Student: The target is the cytotoxic translational repressor of a toxin-antitoxin stability system from Pseudomonadota: MDRPVAGGIRITRVRTTKRFEKDYKKLPDVIKDQVDICLRLLLDDPMPGRLRFEKLNGYRNPNIYSIHVTRNHSHKLTLEIEDNVATLRRVGTHKTIDRSP

The starting nanobody is: EVQLQASGGGFVQPGGSLRLSCAASGATFSLRLMGWFRQAPGKEREFVSAISRRSSNTHYYADSVKGRFTISRDNSKNTVYLQMNSLRAEDTATYYCAWQGFDPGGELEIYWGQGTQVTVSS

Predicted starting complex, target first:
């Protein structure tokens, strides 16, 4: 391990899901573009602080993590991590994702 | 299979400009993002800039190149460009274009072109 990462977690691979792609398809194009950029940034070492990567309290088996998609914090994305692989869960408005991550 | 051809590198004095181009062919699945990375000898490959495939043309730059580099795309030629102005010695690197998207199995893949050398020196 050559560099620290947010929360001690390093993401080396990203996988999508049918649920994530369904959420993604409904997004405005500007938000889709920002999602695509954020997915690339998840792979950076270190992961950029703008993503505000965090573990969501109250979730386990699996643990759920989130990032902010937009700089104005209007949209979020959630994921699970196993063996440095991030599996994408949901993406949408802050309110929608907080209700159902 | 995606094939990427990067070109436009060269030797330039500090303060000079170069324009890189990267033409793509042969896409076999949904490609969402195109970008540029660079690698100097003895250093890890680093992100430089990215642009989306959508009409909104959302783009992102590494802090080290903001205000000096401009990414753009010509959809009719399936080509992405990187205009590099006010070049500095620390911009010396091999520059790689990349396209990214999810493969049929749902894994995020990044396809890399061959690099083009940019050397900024007096």
């Amino acid at each position: 391990m050559d560099r620290p990462v947010a929360g001690g977690i390093r993401i080396t691979r990203v996988r999508t899901t049918k649920r994530f792609e369904k959420d993604y398809k409904k997004l405005p194009d500007v938000i889709k573009d920002q999602v695509d950029i954020c997915l690339r940034l998840l792979l950076d070492d270190p992961m950029p602080g703008r993503l505000r990567f965090e573990k969501l309290n109250g979730y386990r088996n699996p643990n759920i993590y989130s990032i902010h998609v937009t700089r104005n914090h209007s949209h979020k994305l959630t994921l699970e991590i196993e063996d440095n692989v991030a599996t994408l869960r949901r993406v949408g408005t802050h309110k929608t994702i907080d209700r159902s991550p | 299979e995606v094939q990427l051809q990067a070109s436009g590198g060269g030797f330039v004095q500090p303060g000079g400009s170069l324009r890189l181009s990267c033409a793509a062919s042969g896409a076999t699945f949904s490609l969402r993002l195109m970008g540029w990375f660079r690698q100097a000898p003895g250093k890890e490959r680093e992100f430089v800039s990215a642009i989306s495939r959508r009409s909104s043309n959302t783009h992102y730059y590494a802090d080290s190149v903001k205000g000096r580099f401009t990414i753009s795309r010509d959809n009719s030629k399936n080509t992405v460009y990187l205009q590099m102005n006010s070049l500095r010695a620390e911009d010396t690197a091999t520059y790689y274009c990349a396209w990214q998207g999810f493969d049929p199995g749902g894994e995020l893949e990044i396809y890399w072109g061959q690099g083009t050398q940019v050397t900024v020196s007096s």

Tutor: Every structure and binding outcome here is a prediction, untested by experiment.

Student: Numbering each chain sequentially, what does L33I+G106P do to the nanobody?

Tutor: Predicted binding is about unchanged, so the starting design remains the baseline. Isoleucine meets target D36 and I37 as leucine does, and proline preserves the backbone hydrogen bond with target T16.

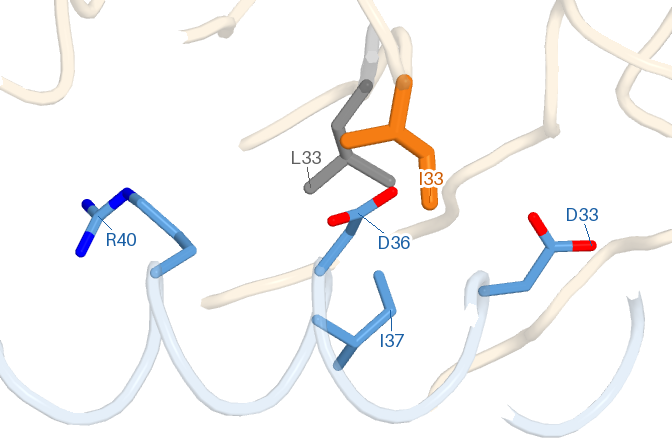
L33I near target D36 and I37, with the old side chain gray, the new orange and target residues blue. Only one of the repeated predictions is pictured each time, with dashes for its possible hydrogen bonds; a bond that most other predictions lack is treated as absent in the text.

Student: What about E109V?

Tutor: Computed binding holds level, and the baseline stays. Neither side chain at this CDR3 position steadily touches the target.

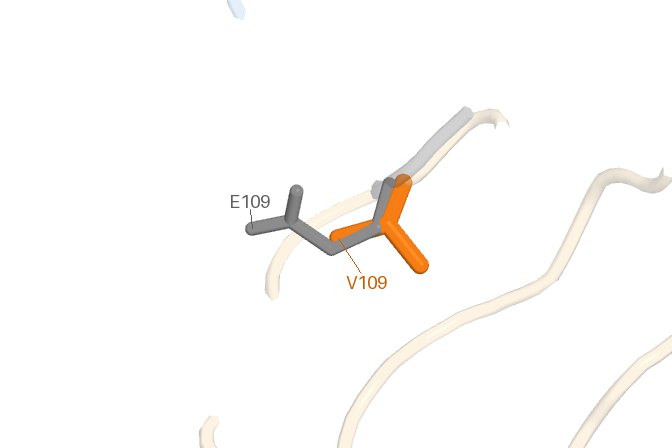
E109V, with no target residue close enough to draw.

Student: And F102I, in the same loop?

Tutor: The modelled interface improves, making this the baseline. Phenylalanine lies against target V14, R15, T16 and L39, whereas isoleucine only grazes T16 and E21. Elsewhere, binder F47 gains contact with target L41, and binder S56 with target D29. Less bulk may let the nanobody settle better.

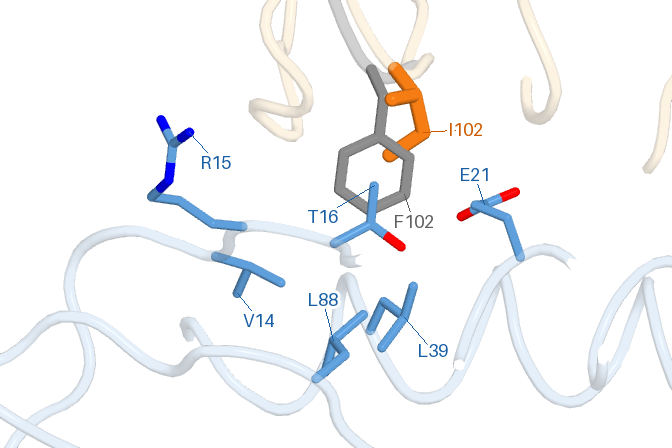
F102I among target V14, R15, T16, E21 and L39.

Student: How does R54Y+L108V fare?

Tutor: Computed binding goes down sharply, so neither is kept. In CDR2, tyrosine loses arginine's salt bridges to target D33 and D36 and its hydrogen bond to target Y24. In CDR3, the shorter valine no longer reaches target L39. Either loss could be responsible.

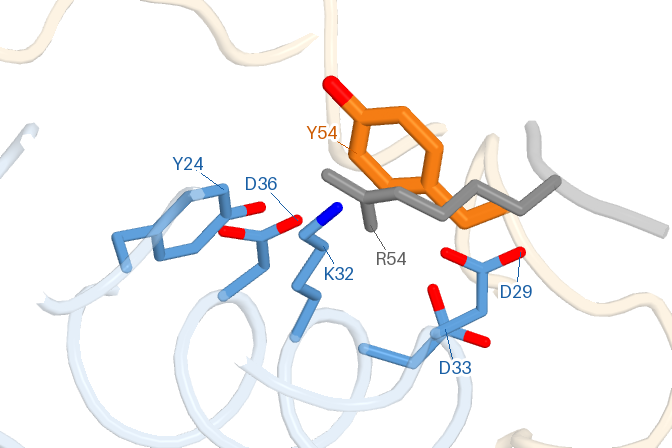
R54Y beside target Y24, D33 and D36.

Student: What happens with R32F+L108I?

Tutor: Predicted binding is greatly reduced, and the baseline stands. Isoleucine retains leucine's contacts with target V14 and L39. Suspicion therefore falls on CDR1, where phenylalanine gives up the salt bridge to target E21 and contact with target Y24, though this step doesn't isolate it.

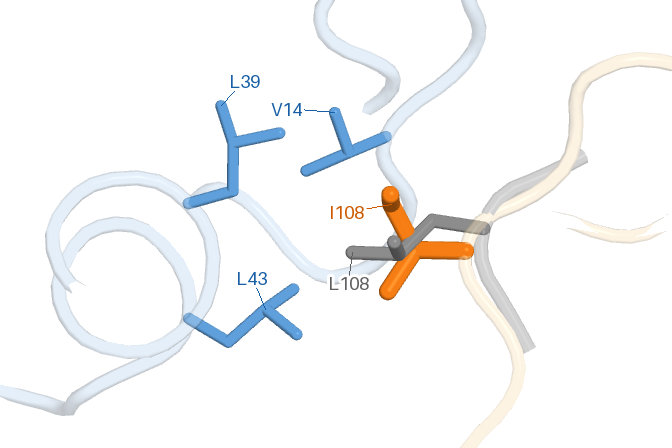
L108I beside target V14, L39 and L43.

Student: And S52G+T58V+I110T?

Tutor: Computed binding goes up, and all three join the baseline. Positions 52 and 58 lose their hydrogen bonds to target D33, but valine rests against V30, D33 and Q34 on the target helix. Position 110 loses its faint contact with target R40 and L43. Broader packing may outweigh the lost bonds, but no single mutation can take the credit.

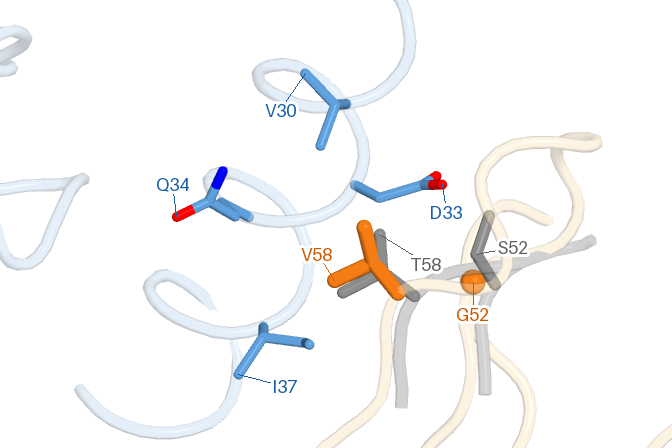
T58V and S52G near target V30, D33 and Q34.

Student: What does R32V+I102V+E107D give?

Tutor: The modelled interface deteriorates, so these are dropped. Position 102 still touches target T16, and aspartate keeps the salt bridges to target R13 and R15. The likeliest cost is again binder R32's pairing with target E21, which valine cannot replace.

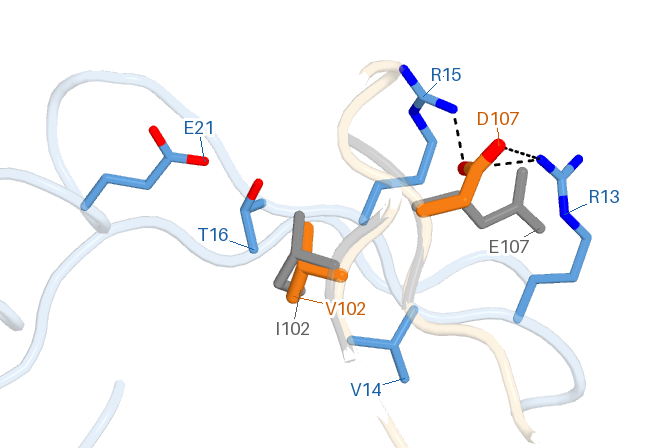
E107D and I102V near target R13, R15 and T16.

Student: How about L31I+Q100E?

Tutor: Predicted binding is improved, and both carry forward. Glutamine merely leans on target R40, while the negative glutamate forms a salt bridge with it. Binder T110 also gains a hydrogen bond to that arginine. Position 31 has no steady contact either way, so the charge pair is the more plausible cause.

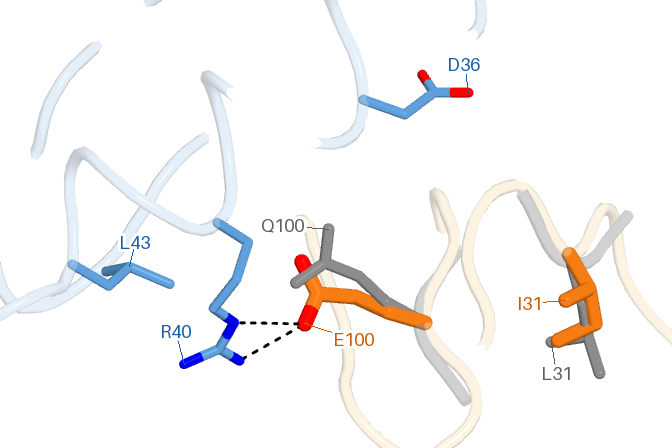
Q100E and L31I, with target D36, R40 and L43.

Student: What does L108F do alone?

Tutor: Computed binding stays about the same, so leucine remains. The ring keeps the contacts with target V14 and L39 and extends to R40 and L43, but touching more brings no clear gain.

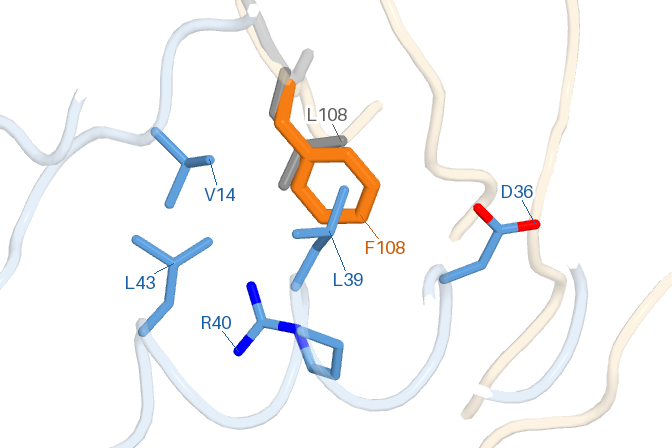
L108F among target V14, L39, R40 and L43.

Student: And R32Y+L108H?

Tutor: The modelled interface deteriorates badly, and neither is kept. Tyrosine touches target D36 but loses E21 and Y24. The more polar histidine trades target L39 for L43. Both the missing salt bridge and a poorer hydrophobic match may contribute.

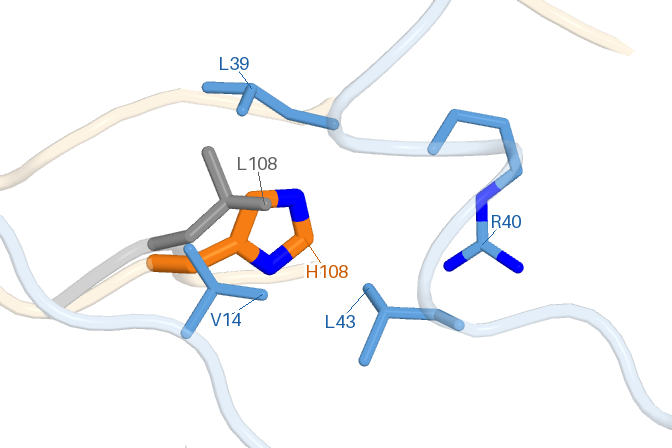
L108H near target V14, L39 and L43.

Student: What comes of G52D+S55R+L108Y?

Tutor: Predicted binding falls far below the baseline, which stays. The nanobody can't be placed reliably, so its new contacts are unknown. Aspartate might repel target D33, which the glycine brushes, but that is conjecture.

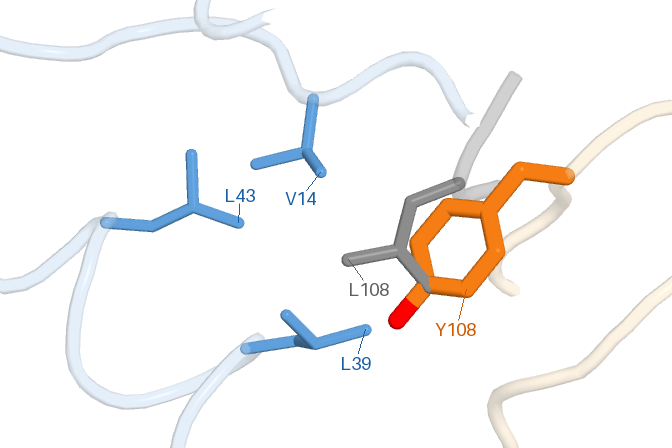
L108Y, with the variant laid onto the earlier design's pose, near target V14, L39 and L43.

Student: What about L33Y?

Tutor: Computed binding goes down steeply, so leucine stays. It fits against target D36, I37 and R40, while tyrosine keeps only R40. Binder E100 and T110 also lose their bonds to that arginine, suggesting the ring is too bulky here.

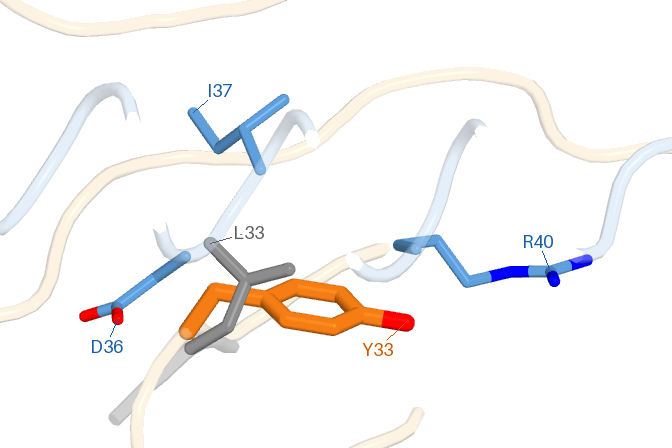
L33Y beside target D36, I37 and R40.

Student: And L108P?

Tutor: Predicted binding is severely reduced, leaving the baseline in place. The backbone hydrogen bond with target V14 disappears, as does contact with target L39. Proline lacks an amide hydrogen and restricts the backbone, which probably spoils pairing with the target strand.

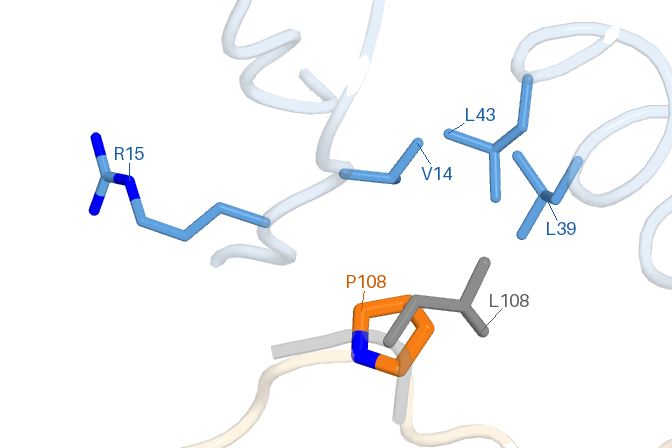
L108P near target V14, R15 and L39.

Student: How does V58T+P104S compare?

Tutor: The modelled interface is about as good, and the baseline holds. Threonine touches target D33 and I37, giving up V30 and Q34, while position 104 has no steady contact before or after. This reversal cautions against crediting valine alone for the earlier gain.

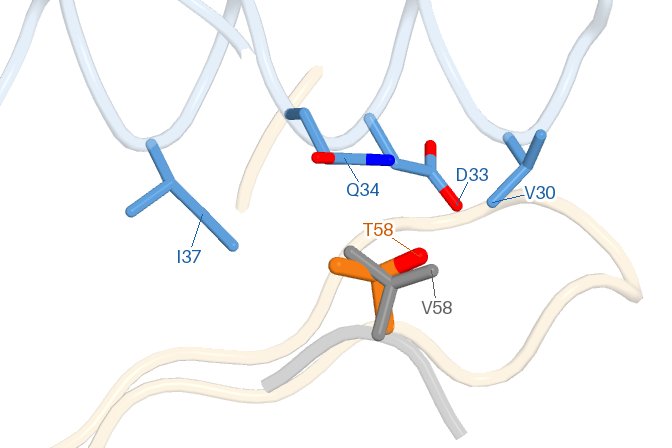
V58T beside target V30, D33, Q34 and I37.

Student: What does S55D change?

Tutor: Predicted binding is essentially unchanged, so serine stays. The hydrogen bond to target D33 comes from the backbone and survives, which may explain the tolerance.

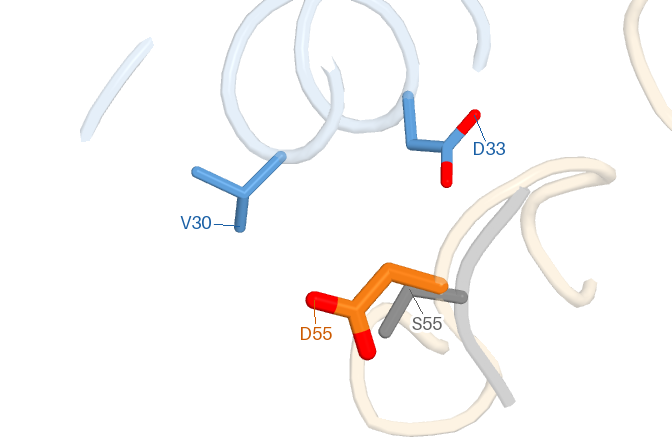
S55D near target V30 and D33.

Student: And R54K+E100G?

Tutor: Computed binding drops heavily, and both are discarded. Lysine keeps the positive charge but holds none of arginine's contacts, and glycine loses the salt bridge to target R40. Binder R32 also lets go of its partners, suggesting a wider shift that either mutation could cause.

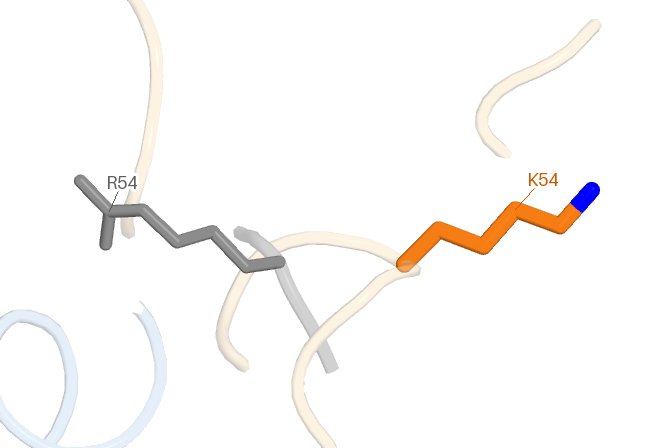
R54K, with the old binder laid onto the new pose and no target residue close enough to draw.

Student: Which design comes out best overall?

Tutor: The one carrying L31I+S52G+T58V+Q100E+F102I+I110T. Its interface is confidently modelled, and predicted binding is far better than at the start: EVQLQASGGGFVQPGGSLRLSCAASGATFSIRLMGWFRQAPGKEREFVSAIGRRSSNVHYYADSVKGRFTISRDNSKNTVYLQMNSLRAEDTATYYCAWEGIDPGGELETYWGQGTQVTVSS

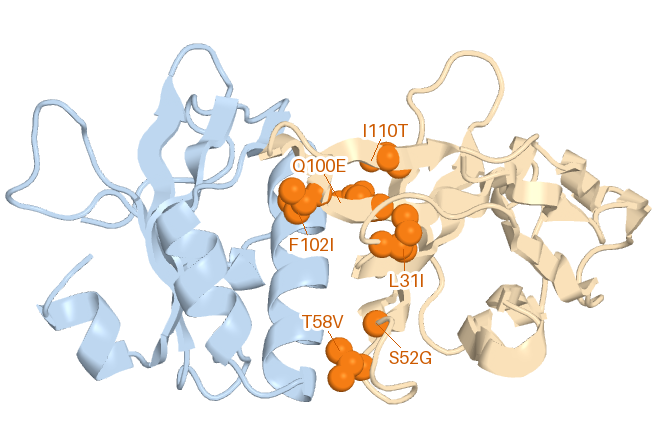
The final complex, with the target pale blue, the binder pale orange and side chains that differ from the start as orange spheres.

Student: So what does this target want from a binder?

Tutor: The predictions favor matched charges: arginine at binder position 32 for target E21, arginine at 54 for target D33 and D36, glutamate at 100 for target R40, and an acidic residue at 107 for target R13 and R15. That reading rests on contacts and combined mutations.

They also favor moderately sized hydrophobic side chains: leucine or isoleucine at 33 against the target helix, and isoleucine over phenylalanine at 102. At 108, leucine or phenylalanine covers target V14 and L39 while the backbone pairs with the strand. Binder positions 55, 58, 104 and 109 tolerate the changes tried. The things to avoid are tyrosine at 33, proline at 108, and replacing either key arginine.